# A nanobody interface on an actinomycete Asp23/Gls24 family protein

The nanobody covered a surface formed mainly by two helices and their adjoining loops on an Asp23/Gls24 family protein from Actinomycetes, or possibly one domain of that protein. Alanines and a proline made part of this surface nonpolar, with arginines and acidic residues around them. All structures here were modelled, and every effect on binding is a prediction rather than a measurement.

Target sequence: MTTEELAQQVAAAVRAHPAVARLDGGAFGAVATYLPGRRLVGVRIGEGDEPVEVAVVLHADQPIPEVVRALRRDVSRICGGAAVDITVSDLAIPDEA

Starting nanobody (VHH, 119 residues): QVQLVESGGGLVQAGGSLRLSCGASGTIVSIDGMGWYRQASGKQRELVASISIVGGTLYADSVKGRFTISRDNAKNTVYLQMNSLKPEDTAVYYCKAIRVTGDDTYDYWGQGTQVTVSS

In silico complex, binder last:
Amino acid sequence: MTTEELAQQVAAAVRAHPAVARLDGGAFGAVATYLPGRRLVGVRIGEGDEPVEVAVVLHADQPIPEVVRALRRDVSRICGGAAVDITVSDLAIPDEA
Amino acid sequence: QVQLVESGGGLVQAGGSLRLSCGASGTIVSIDGMGWYRQASGKQRELVASISIVGGTLYADSVKGRFTISRDNAKNTVYLQMNSLKPEDTAVYYCKAIRVTGDDTYDYWGQGTQVTVSS
């Protein structure tokens, strides 16, 4: 599996998580994967032993620490046990809080 | 379109059990992530449990060890087994499903099912 394919698989799994509102680029847009003709926001596969980086916006009605732990486990599983850094960039407020 | 239907709610004594089911309508569209939320009267809706596309589970601290989420991908159905129920578990329980297609993400919600736990 290529790095690009792995990043796409991670992005799809994270976006599919019920607690995740969207992916985000983190500080200065640094968390991204560059694909032919486009940029995949919110996932960066590290080199060697570097961690996989994911940046997300979570729904505000979620138990944030538990969500982060669950996302870390899911992404690590997809990435063959790699270390994973999750950044919560923002919280999304439900329509009509 | 995907439509979600919850069942299994009702009135139960404290210490009892209920099993909630949530089925997606009969299209061939796959569902990626699924979960259960609850909303008690006068409170904000909260995540109770979720199961991800890779089978990873998440539980709110208040239900860990008592509730179990599972899914049947062939039926697009998610279940919530609720054991050792407490009056504090009284709420409307909502099913949520997430579908990811290319660059788009779609959230689907059920209409809710009432769970009432009496002492």
């Amino acid at each position: 599996m290529t790095t690009e394919e792995l990043a796409q698989q991670v992005a799809a799994a994270v976006r599919a998580h019920p607690a995740v509102a969207r992916l985000d680029g983190g500080a200065f847009g640094a968390v991204a994967t560059y694909l032919p003709g486009r940029r995949l926001v919110g996932v960066r596969i590290g080199e060697g032993d570097e961690p996989v980086e994911v940046a997300v916006v979570l729904h505000a009605d979620q138990p944030i620490p538990e969500v982060v732990r669950a996302l870390r486990r899911d992404v690590s599983r997809i990435c063959g046990g790699a270390a994973v850094d999750i950044t919560v960039s923002d919280l999304a407020i439900p329509d009509e809080a | 379109q995907v439509q979600l239907v919850e069942s299994g709610g009702g009135l139960v004594q404290a210490g009892g059990s209920l099993r909630l089911s949530c089925g997606a309508s009969g299209t061939i569209v796959s569902i990626d992530g699924m979960g259960w939320y609850r909303q008690a009267s006068g409170k904000q809706r909260e995540l109770v449990a979720s199961i991800s596309i890779v089978g990873g589970t998440l539980y709110a601290d208040s239900v860990k060890g008592r509730f179990t989420i599972s899914r049947d991908n062939a039926k697009n159905t998610v279940y919530l087994q609720m054991n050792s129920l407490k009056p504090e578990d009284t709420a409307v329980y909502y099913c949520k499903a997430i579908r990811v297609t290319g660059d788009d993400t779609y959230d689907y919600w059920g209409q809710g099912t009432q769970v009432t736990v009496s002492s």

Residues are numbered sequentially along each chain, not by an antibody scheme. In the starting model, the binder's CDR3 lay against target R15, A16 and P18, while its CDR2 reached the helix bearing target A70, R73 and D74. Each mutant was made from the best design so far, called the parent, and compared with it.

## CDR3 and the region of target R15

The first mutant, D107S, raised predicted affinity. Neither the aspartate nor the serine at this CDR3 position held a lasting contact with the target, and elsewhere binder D32 stopped resting against target A16. The mutation removed a negative charge, but the contacts did not explain the gain. D107S was carried forward in the new parent.

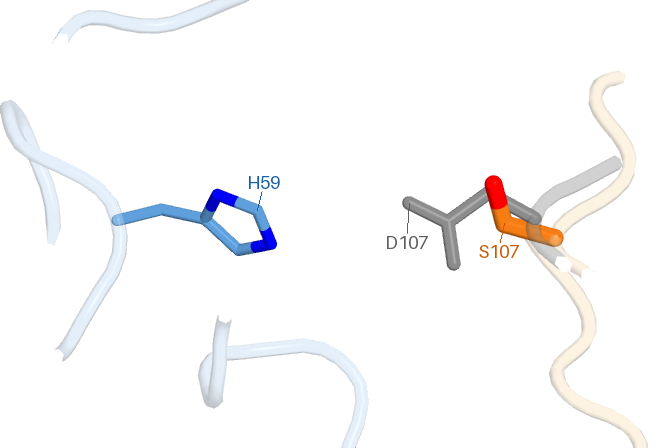
D107S near target H59, with the old side chain in gray, the new one in orange and target residues in blue. In every panel, a dashed line is a polar contact in that particular model; the description keeps to bonds found in a majority of the models.

With V100Y, predicted affinity fell sharply. In the parent, binder V100 nestled against target A12, R15 and A16, a compact nonpolar side chain on a helix face rich in methyl groups. The mutant could not be placed reliably on the target, so the tyrosine's contacts were unknown. Its ring was probably too large for so close an approach, and valine was kept.

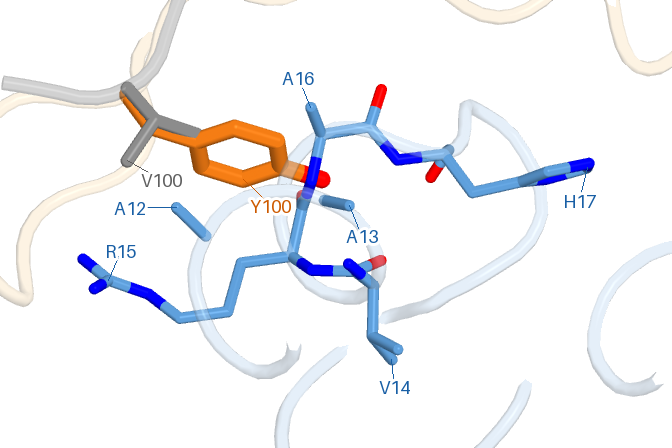
V100Y laid onto the parent's pose, beside target A12, R15 and A16.

T105V was expected to be a much weaker binder. Binder T105 had formed a hydrogen bond with target R15, whereas the valine mutant gave no trustworthy model of the complex. Valine has nearly the shape of threonine but carries a methyl group in place of the hydroxyl. The loss therefore suggested that the polar group mattered beside this arginine, and threonine stayed.

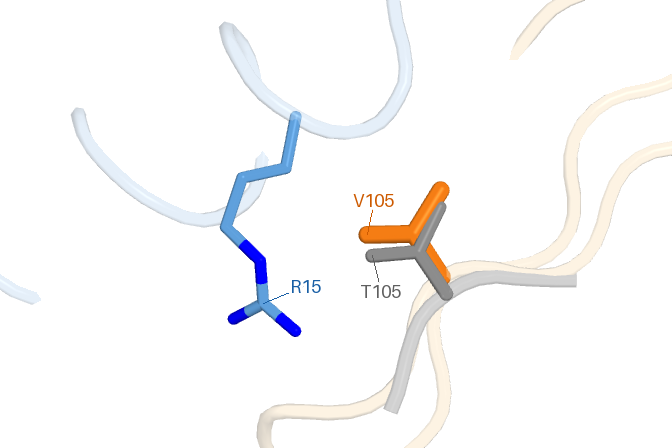
T105V laid onto the parent's pose, next to target R15.

## CDR2 and the helix around target D74

Predicted affinity dropped steeply for G55E. Binder G55 only grazed target R77, and although a glutamate might in principle pair with that arginine, no dependable binding arrangement emerged. Glycine allows backbone angles that other residues disfavor, so the mutation may have distorted the CDR2 turn. It may also have brought a negative charge too near target D74. The parent was unchanged.

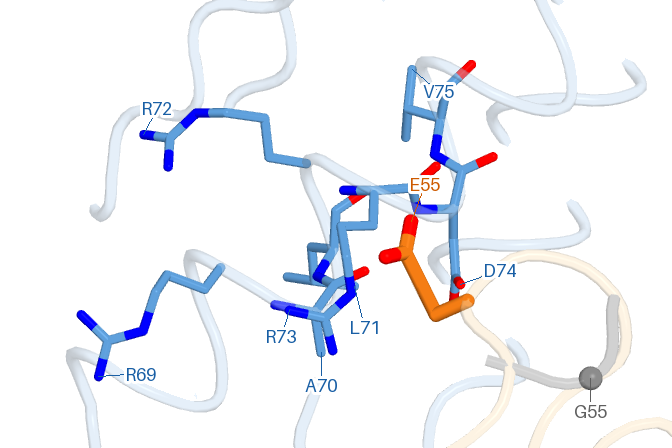
G55E laid onto the parent's pose, along the target helix from R69 to V75.

The double mutant S52Y and V54E was predicted to bind far more weakly. In the parent, binder S52 was hydrogen-bonded to target D74, while binder V54 lay against target D74 and I78 and used its backbone to bond with target R77. The mutant's position on the target was uncertain. Tyrosine added bulk at a close polar contact, and glutamate put an acid beside an aspartate and a hydrophobic residue. Either could have been harmful, and neither was retained.

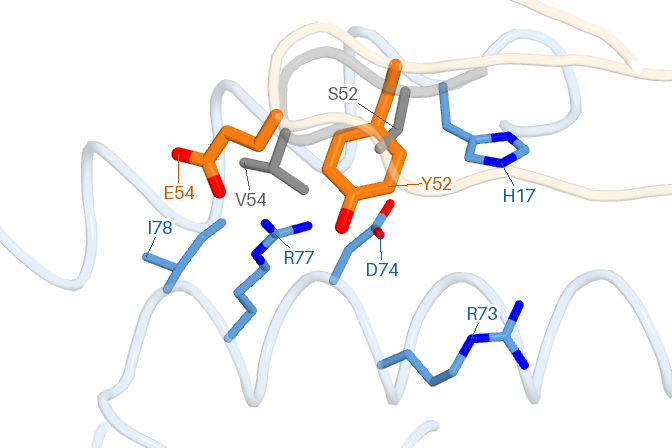
S52Y and V54E laid onto the parent's pose, among target H17, R73, D74, R77 and I78.

S52H, made on its own, also lowered predicted affinity greatly. Histidine can donate a hydrogen bond, as binder S52 did to target D74, yet this mutant did not settle into a convincing complex. The likely reading was that the site needed a small donor in a particular place, which an imidazole ring could not supply. Serine remained.

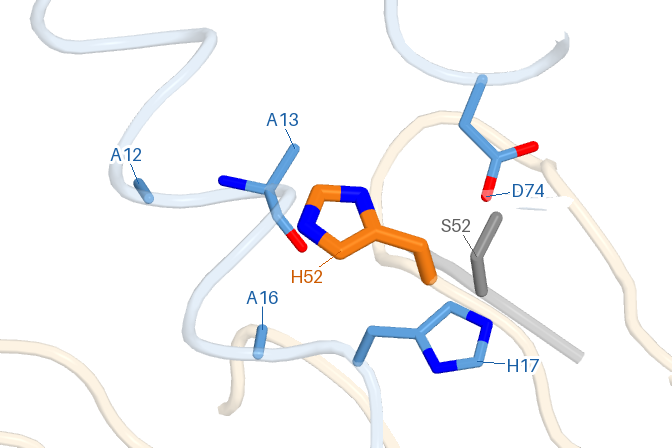
S52H with target A13, A16, H17 and D74.

## CDR1 and CDR3 around target A16 and P18

Combining G33L with G102Q gave what was expected to be a far weaker binder. Binder G33 in CDR1 had lightly brushed target A16 and P18, and binder G102 in CDR3 had made a backbone hydrogen bond to target R15. The mutant's contacts could not be assigned with confidence. Leucine may have crowded the target, or glutamine may have reshaped the CDR3 turn, but the pair did not separate these possibilities. Both glycines were kept.

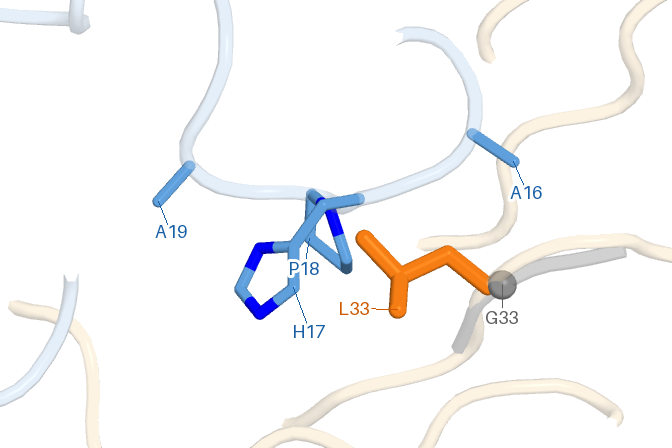
G33L laid onto the parent's pose, facing target A16, H17, P18 and A19.

For G33T together with D104T, predicted affinity again fell by a wide margin. The parent had the slight contact of binder G33 with target A16 and P18, and a hydrogen bond from the backbone of binder D104 to target R15. No reliable complex was obtained for the mutant. A backbone bond needs no particular side chain, but a β-branched threonine can alter the loop that presents it. Crowding at position 33 was equally plausible, and the pair was dropped.

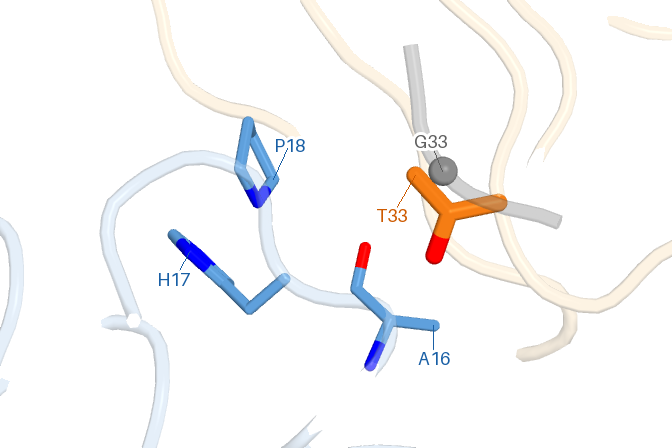
G33T beside target A16, H17 and P18.

A large fall in predicted affinity followed G33H and Y59F. Binder H33 pressed against target A16, H17 and P18, where glycine had made only glancing contact, and binder F59 skimmed target E66 just as the tyrosine had. Binder D32 regained its contact with target A16, and binder K64 formed a salt bridge with target E66. However, binder Y37 lost its hydrogen bond to the backbone of target P18, while binder L47 and I53 came away from target P63 and A13, respectively.

The histidine seemed to have shifted the binder, gaining local contact at the expense of its neighbors. A lack of room at position 33 would fit the leucine, threonine and histidine mutants alike, although each carried a second mutation. The parent stood.

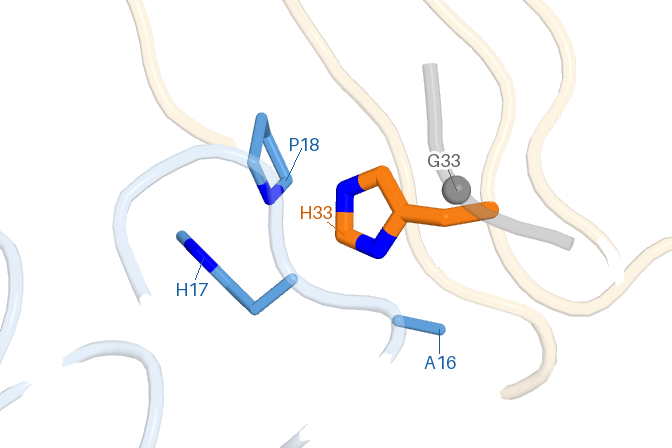
G33H with target A16, H17 and P18.

Predicted affinity rose with I98V and R99S. Binder I98 had touched both target A16 and P18, whereas the shorter valine touched only A16. Position 99 had no persistent target contact as either arginine or serine, and in CDR2 binder V54 gained contact with target R77. Smaller side chains may have let CDR3 sit more comfortably, but the contacts offered no clear explanation, and neither mutation could be credited alone. Both joined D107S in the parent.

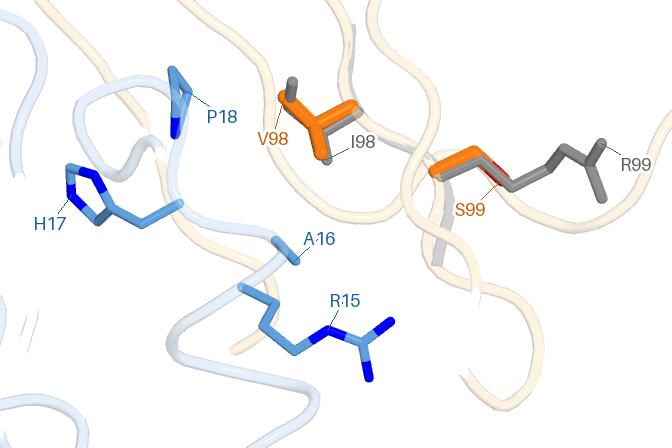
I98V and R99S near target R15, A16, H17 and P18.

S30D left predicted affinity essentially unchanged. This CDR1 position stayed clear of the target with either side chain, although binder V98 picked up a contact with target P18. A negative charge appeared to be tolerated here without benefit, and the mutation was not carried forward.

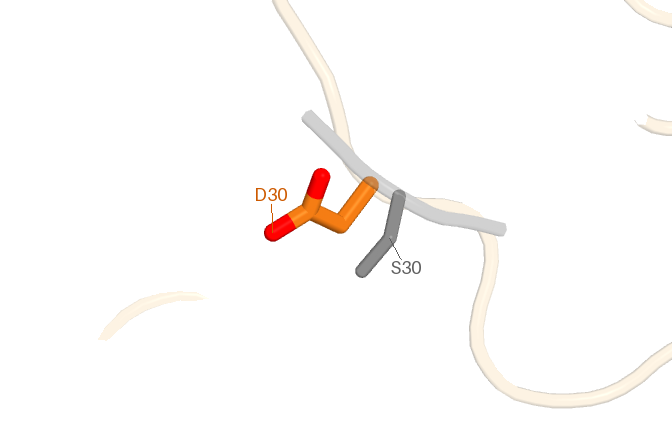
S30D, with no target residue close enough to be drawn.

The I31R mutant was expected to be a stronger binder. Neither isoleucine nor arginine engaged the target consistently, so direct contacts did not account for the improvement. Replacing a hydrophobic side chain with a charged one may have affected the conformation of CDR1 or longer-range electrostatics. I31R became part of the parent.

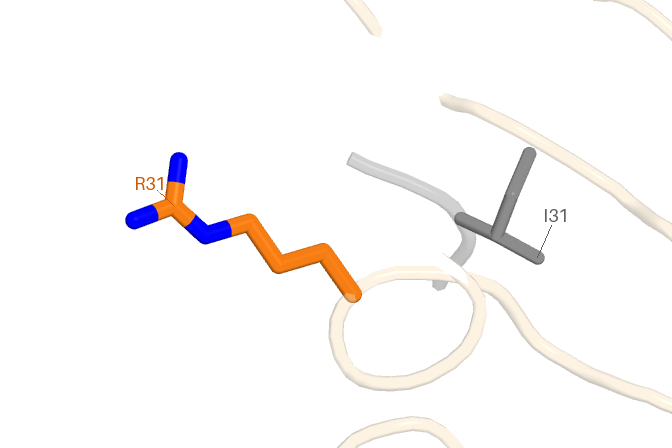
I31R, with the earlier binder laid onto the new pose and no target residue near enough to be drawn.

## Contacts at target D74, P18 and R15

S52T paired with V54Y caused a steep decline in predicted affinity. The parent still had the hydrogen bond from binder S52 to target D74, with binder V54 against target D74 and I78 and its backbone bonded to target R77. Where the mutant would sit remained unclear. Both mutations added volume to a closely fitted part of CDR2, which may have hindered its approach to the helix. Neither was adopted.

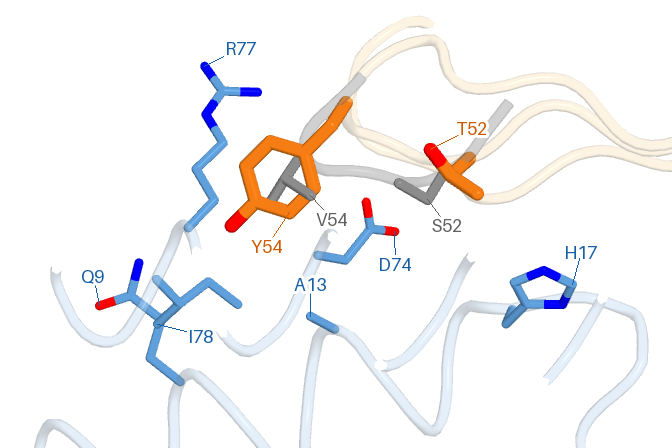
V54Y and S52T with target A13, H17, D74, R77 and I78.

S52T alone was also expected to be a much weaker binder. Threonine preserved the hydrogen bond to target D74 and made additional close contact with target H17 and D74. Keeping the bond was thus not enough, and the extra methyl group probably crowded the site, consistent with the tyrosine and histidine mutants. Serine was retained. Because S52T produced a large loss by itself, the preceding double mutant said little about V54Y.

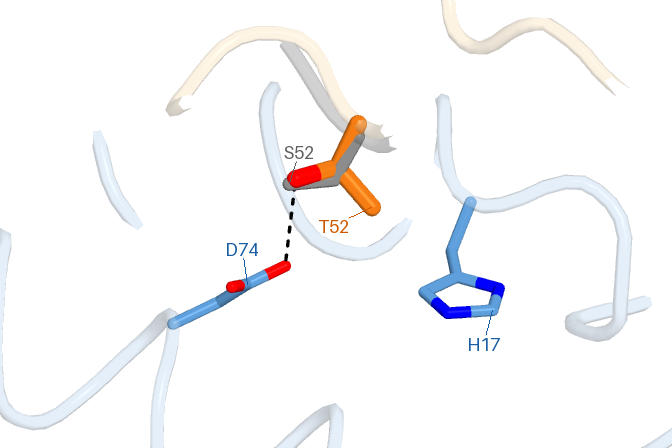
S52T with target H17 and D74.

Under G35T, predicted affinity fell a long way. Binder G35 had scarcely reached target P18, while threonine sat directly against it. At the same time, binder Y37 and K96 lost their hydrogen bonds to the backbone of P18, and K96 lost a salt bridge with target D95. The space above the glycine apparently let the proline approach closely enough for those bonds to form. Glycine was kept.

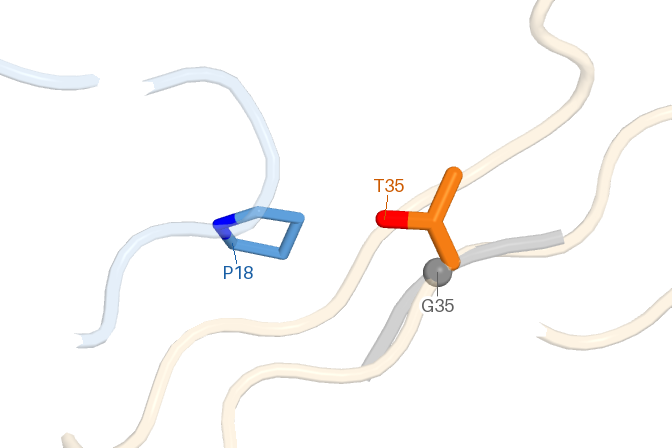
G35T against target P18.

V100K was predicted to weaken binding greatly. The valine's fit against target A12, R15 and A16 gave way to a complex too uncertain to interpret. Lysine would bring a positive charge near R15, but uncharged tyrosine had also fared poorly, so a need for a compact nonpolar side chain was the simpler inference. The parent kept its valine.

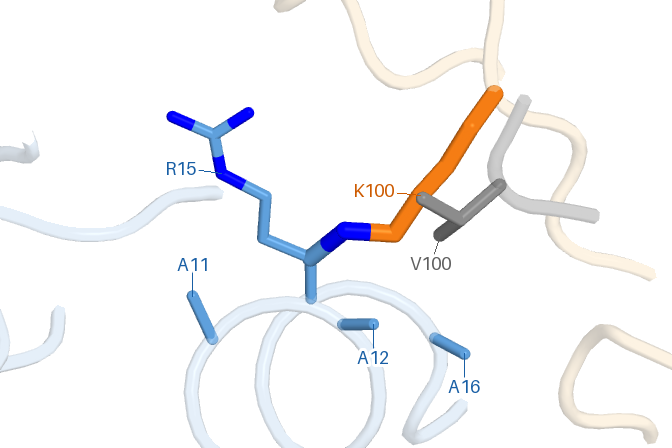
V100K with target A11, A12, R15 and A16.

## The interface as a whole

The best design carried I31R, I98V, R99S and D107S. It was expected to be a far stronger binder than the starting nanobody, and its interface was modelled with confidence. Of the mutated positions, only 98 made steady contact with the target.

Final nanobody: QVQLVESGGGLVQAGGSLRLSCGASGTIVSRDGMGWYRQASGKQRELVASISIVGGTLYADSVKGRFTISRDNAKNTVYLQMNSLKPEDTAVYYCKAVSVTGDDTYSYWGQGTQVTVSS

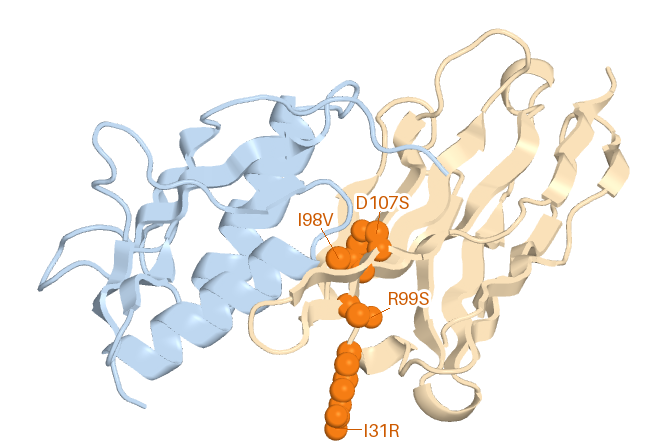
The final complex, with the target in pale blue, the binder in pale orange and the side chains that differ from the start as orange spheres.

The predictions favored a close fit made with small side chains. Around target R15, they favored a CDR3 that offered backbone hydrogen bonds from positions 102 to 104, a hydroxyl at 105 and compact valines at 98 and 100 over the neighboring alanines. Binder D103 also paired with target R38. At target P18, they favored glycine at binder position 35, and probably at 33, leaving Y37 and K96 able to reach the target backbone.

At target D74, the preference was for serine at binder position 52 and glycine at 55. Binder V54 and L58 supplied nonpolar contact along that helix, and binder W109 lay against target D95 to A97, though none of these was tested alone. The predictions argued against adding bulk at positions 35, 52, 55 and 100, or removing the hydroxyl at 105, even where a larger residue made new contacts. The changes they favored lay mostly outside direct contact with the target and left its main hydrogen bonds intact.